The target is a DUF4440 domain-containing protein from Adhaeribacter, and the sequence shown may be just one domain of it. The site consists mostly of β-strands, along with a few loop residues.

Target sequence: MKKIGVLCLFWLGFIGNGFAQTAEEKQVTAAVETFKNALITADKNLLESITADELSYGHSSGKVEDKAAFVNGVINDPIKFNLIDLQDQTIRMAGNTALVRHAFNAKITNNGTPGEIKIRNLLVWQKQKGQWKLLARQAFRVP

Starting design, a helical minibinder of 77 residues: MPESAEEALRIFHAHYQEYFRENLGDSDSEPIEDFEDWLREVKSMPPDQIEALAEVFVEAGVAEGKDEFIRALEAVQ

All binding outcomes here are predictions from modeled target–binder complexes, not measurements. Each step mutates the baseline, the best binder so far.

## Step 1: D26S+E30N

Q: What happens when D26S+E30N removes two acids from the binder's loop?

A: Predicted affinity falls sharply. D26 had a backbone hydrogen bond to target S61, while E30 paired backbones with target E116 and formed a salt bridge with R141. Neutral asparagine cannot supply that bridge, but the variant has no reliable pose, and the two mutations cannot be separated.

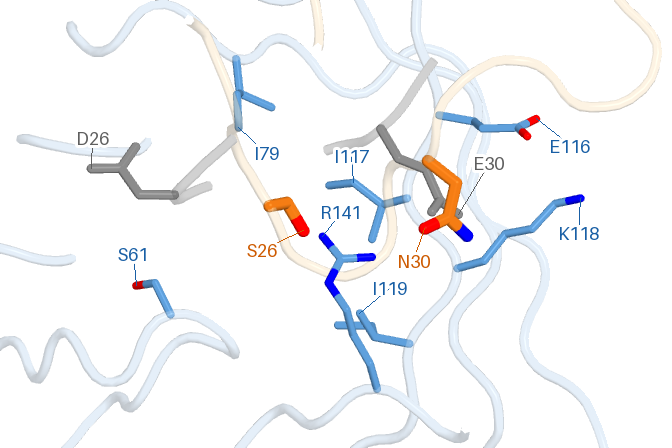
D26S+E30N laid onto the earlier pose, with old side chains gray, new ones orange and target residues, including S61, E116 and R141, blue. The close-ups each come from a single predicted structure, whose polar contacts are dashed; the text follows the consensus of the predictions, so the two can differ.

## Step 2: Y19R+P31D

Q: How does Y19R+P31D, in helix 1 and the loop, fare?

A: It is predicted to impair binding severely. Y19 rested against target T113, and P31 only grazed target E116. The model cannot place this variant with confidence. Losing the aromatic ring or the proline's rigidity could be responsible.

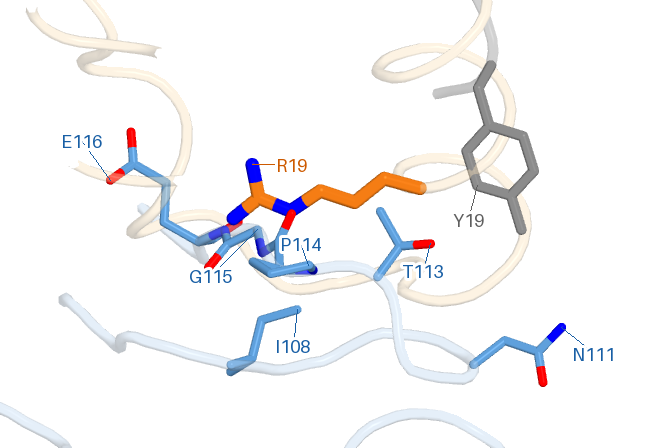
Y19R+P31D overlaid on the earlier pose, showing position 19 with target T113 and P114.

## Step 3: S29Q

Q: What does lengthening a polar loop residue with S29Q do?

A: Predicted affinity is far lower. S29 lay against target I108 and hydrogen-bonded to N110. Glutamine can also form hydrogen bonds, yet no dependable pose emerges, suggesting that this spot suits a short side chain.

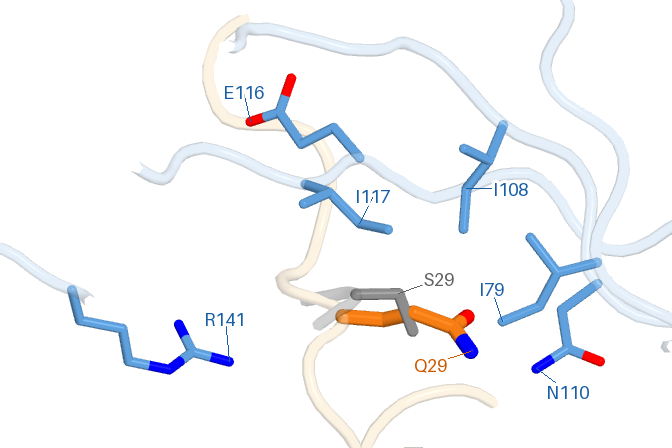
S29Q with target I79, I108 and N110.

## Step 4: F57R

Q: And F57R, in helix 3?

A: Predicted affinity falls steeply. F57 covered target T113 and P114, and with arginine the binder's placement is uncertain. A charged, flexible chain is probably a poor substitute for a flat ring against proline's nonpolar surface.

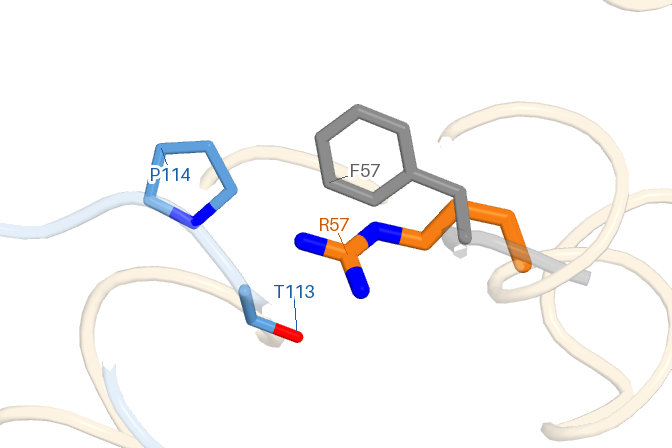
F57R superimposed on the earlier pose, beside target T113 and P114.

## Step 5: D28E

Q: Does one extra methylene in the loop, D28E, matter?

A: The mutation is predicted to improve binding, and it enters the baseline. Like D28, E28 hydrogen-bonds to target H59 and the S60 backbone, contacts I117 and forms a salt bridge with R137. Hydrogen bonds to the target's S60 side chain, R141 and, from binder D26, S61 disappear.

Binder E30 also stops crowding the like-charged target E116. The longer acid may let the loop settle with less repulsion.

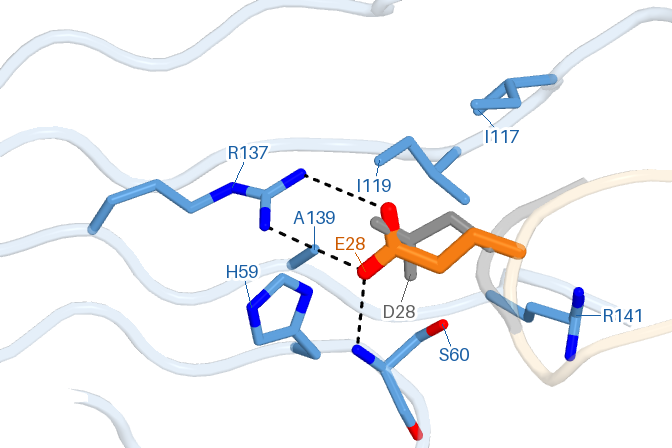
D28E with target H59, S60, I117 and R137.

## Step 6: Y16Q+E30N

Q: What follows from Y16Q+E30N, in helix 1 and the loop?

A: Predicted affinity is much lower, and the pose becomes unreliable. Y16 lay on target T113 and P114 and hydrogen-bonded to the P114 backbone. Glutamine gives up that ring, while N30 cannot keep the salt bridge to target R141. Either loss may contribute.

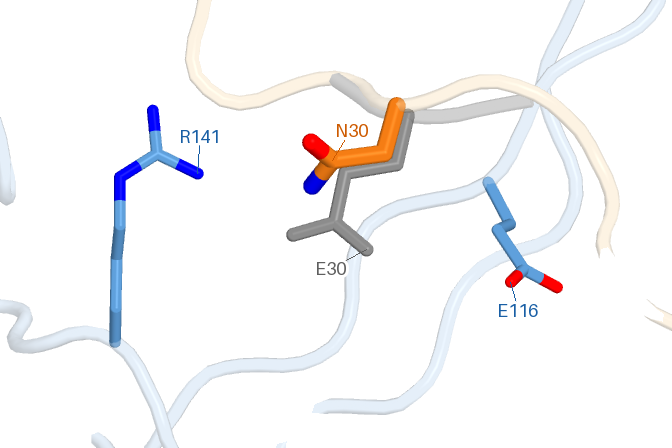
The E30N mutation of Y16Q+E30N, with target E116 and R141.

## Step 7: D26G+E30A

Q: What if D26G+E30A trims two loop side chains?

A: The pair is predicted to impair binding greatly, leaving no trustworthy pose. D26 only brushed target I79, N110 and R141, whereas E30 held target E116 and R141. Alanine has little reach, and glycine may loosen the loop.

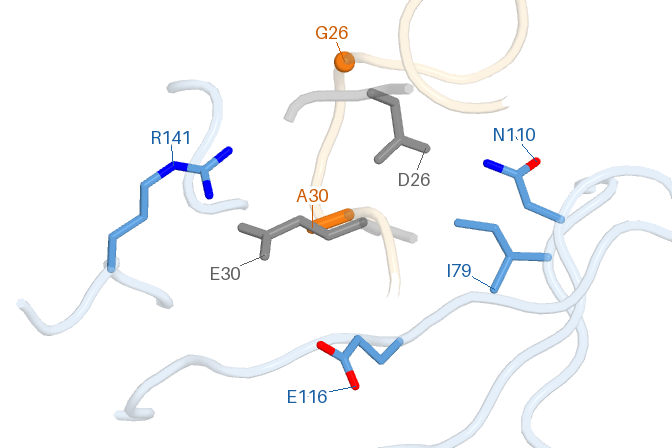
D26G+E30A with target I79, N110, E116 and R141.

## Step 8: E30Y+E41V

Q: How does E30Y+E41V, in the loop and helix 2, compare?

A: Predicted affinity is about the same, so the baseline stays. Y30 loses the salt bridge but keeps the backbone bond to target E116 and lies across E116, I117, K118 and R141. V41 touches target K107, as E41 did. Position 30 therefore need not be acidic, and broad packing may make up for the charge.

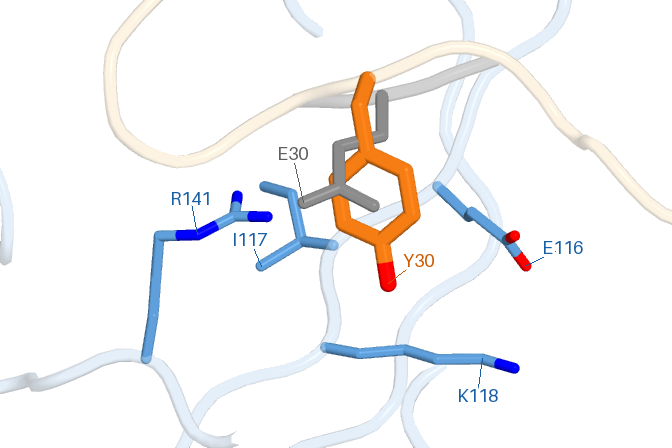
The E30Y mutation with target E116, I117, K118 and R141.

## Step 9: S27H+E41Y

Q: What comes of adding rings to the loop and helix 2 with S27H+E41Y?

A: Predicted affinity rises, and both mutations are carried forward. E41 touched only target K107. Y41 spreads over target N82, L83, K107, I108 and P114, hydrogen-bonding to N82 and the I108 backbone.

H27 has only a faint contact with target R141 in this model, where S27 bonded through its backbone to target S60 and R141. Tyrosine is thus the likelier contributor, though it is not tested alone.

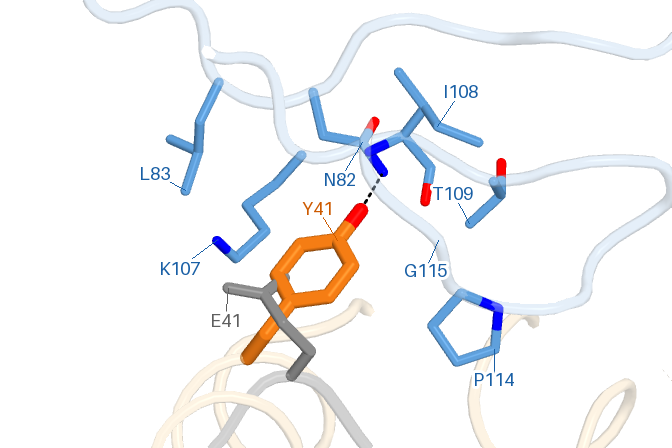
The E41Y mutation with target N82, L83, K107, I108 and P114.

## Step 10: V42Y

Q: What about a ring at the next position in helix 2, V42Y?

A: Predicted affinity falls a long way. Y42 touches target P114 just as valine did, while binder Y19 loses target T113. The contacts explain little, but the extra bulk may disturb the helices around P114.

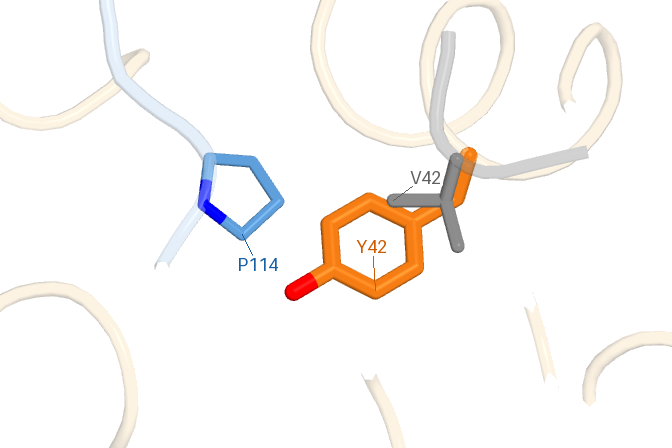
V42Y beside target P114.

## Step 11: L24G+E28K

Q: How does L24G+E28K, at the end of helix 1 and in the loop, turn out?

A: Predicted affinity is lower. G24 loses leucine's contacts with target N110 and T113. K28 gives up target H59, S60 and the R137 salt bridge, instead pairing with D77, touching I79 and bonding through its backbone to R141. Binder S29 also loses its bond to target N110. The new contacts apparently do not cover these losses.

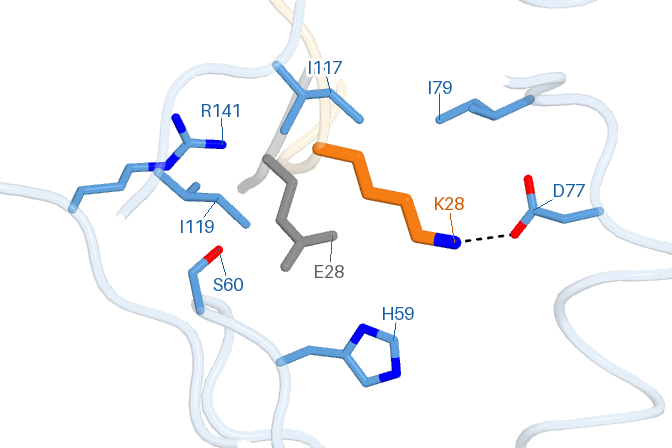
The E28K mutation with target H59, S60, D77, I79 and R141.

## Step 12: F20N+V42W

Q: What happens with F20N+V42W, which shrinks a residue in helix 1 and enlarges one in helix 2?

A: This is predicted to impair binding heavily, and the model finds no convincing arrangement. F20 lay against target N110 and G115, and V42 against target P114. Crowding by tryptophan would agree with step 10, but losing the F20 ring may also matter.

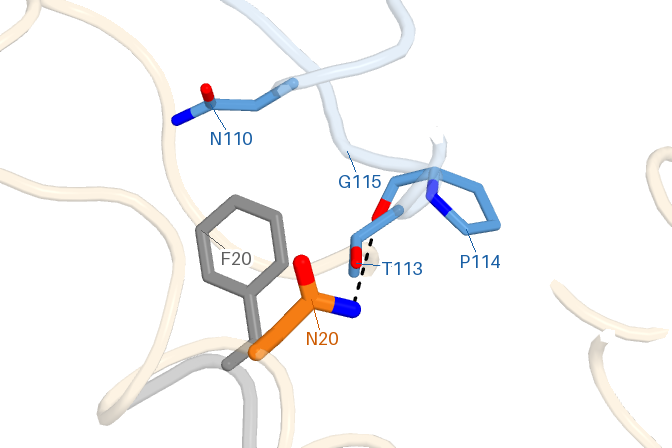
The F20N mutation with target N110, T113, P114 and G115.

## Step 13: Y41E+Q49W

Q: What does Y41E+Q49W, in helices 2 and 3, do?

A: Predicted affinity falls markedly. E41 only skims target K107 and P114, giving up tyrosine's broad footprint and both hydrogen bonds. W49 settles against target T109, which Q49 hardly reached, but binder Y16, Y19 and I32 lose contacts. Together with step 9, this points toward a ring at 41.

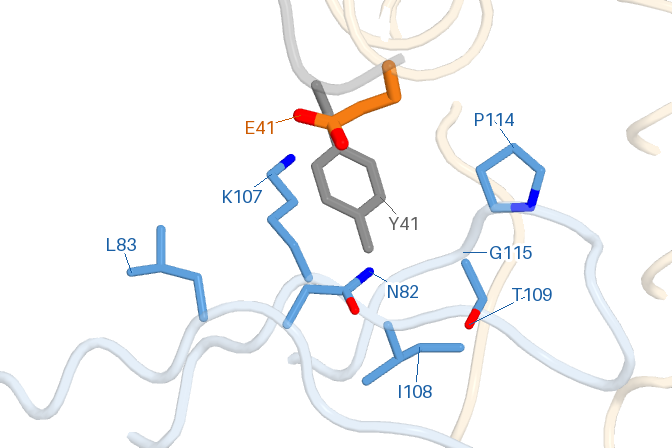
The Y41E mutation with target N82, L83, K107, I108 and P114.

## Step 14: H27E+Y41F

Q: And if H27E+Y41F adds a loop acid and removes a hydroxyl from helix 2?

A: Predicted affinity is essentially unchanged, and neither mutation is kept. F41 loses both hydrogen bonds but covers the same patch, plus target T109. E27 improves on histidine's faint contact, touching target S61 and bonding through its backbone to R141. The ring at 41 seems to matter more than the hydroxyl, although E27 could be compensating.

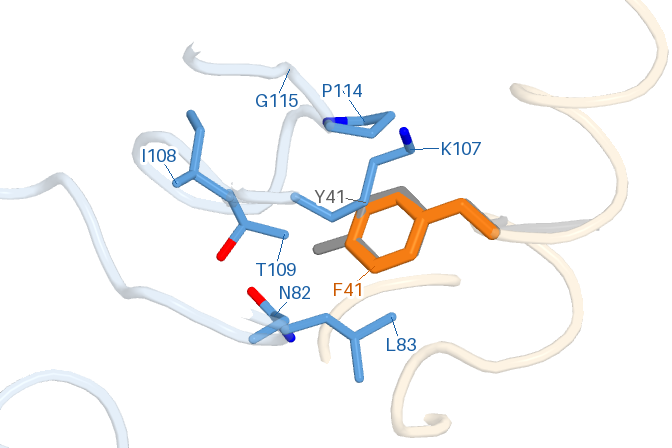
The Y41F mutation with target N82, K107, I108, T109 and P114.

## Step 15: G25E+L53V

Q: How does G25E+L53V, in the loop and helix 3, fare?

A: Predicted affinity is higher, making this the new baseline. Neither G25 nor E25 holds a steady target contact, and V53 touches target P114 as leucine did. The contacts do not explain the gain; a stiffer loop or a better fit near P114 is possible.

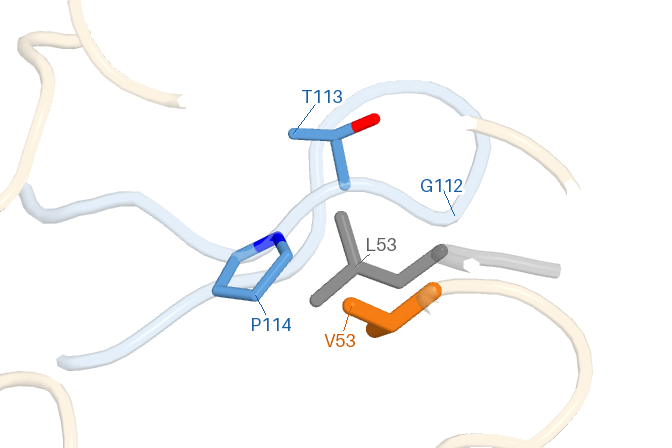
The L53V mutation with target G112, T113 and P114.

## Step 16: S29E

Q: What does an acid in the loop, S29E, bring?

A: Predicted affinity falls. E29 keeps serine's hydrogen bond to target N110 and adds contacts with I79, I108 and I117. However, binder F20 and L24 lose a contact and a backbone bond, respectively, with target N110. As with glutamine in step 3, the longer chain may displace its neighbors, and here it also puts a charge among isoleucines.

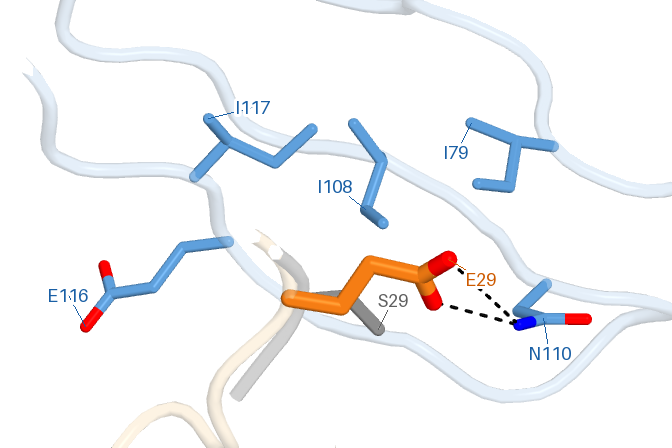
S29E with target I79, I108, N110 and I117.

## The design and its site

The best design comes from step 15 and carries G25E+S27H+D28E+E41Y+L53V. Its predicted affinity is far higher than the starting design's, and its interface is modeled with confidence.

Final sequence: MPESAEEALRIFHAHYQEYFRENLEDHESEPIEDFEDWLRYVKSMPPDQIEAVAEVFVEAGVAEGKDEFIRALEAVQ

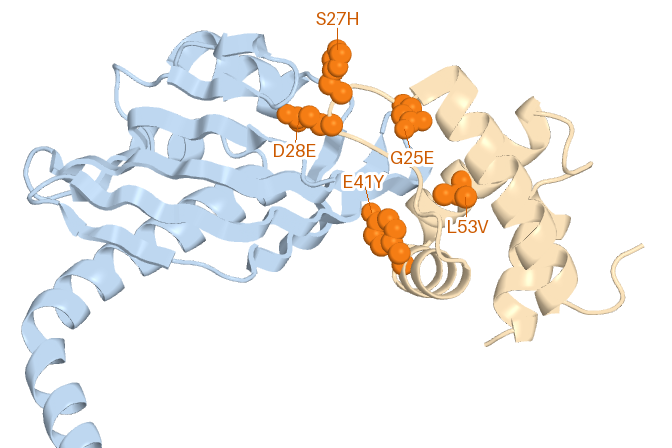
The whole final complex, with the target pale blue, the binder pale orange and side chains that differ from the start as orange spheres.

The predictions favor a nonpolar, largely aromatic surface around the target's N110–G115 stretch. Binder Y16, Y19, F20 and L24 supply it, though they were only mutated in pairs. Valine suits 42 and is accommodated at 53. F57 is worth keeping even without a final target contact. At 41, the predictions favor tyrosine or phenylalanine against target N82, L83, K107, I108 and P114.

In the binder's loop, they favor glutamate at 28 beside target H59 and S60, and a small serine at 29 bonding to target N110. Position 30 pairs its backbone with target E116, and accepts glutamate or tyrosine.

They disfavor longer side chains at 29, bulky rings at 42 and arginine at 57. On the weaker evidence of paired mutations, they also disfavor asparagine or alanine at 30, lysine at 28, and replacing the interface's aromatic rings with polar side chains.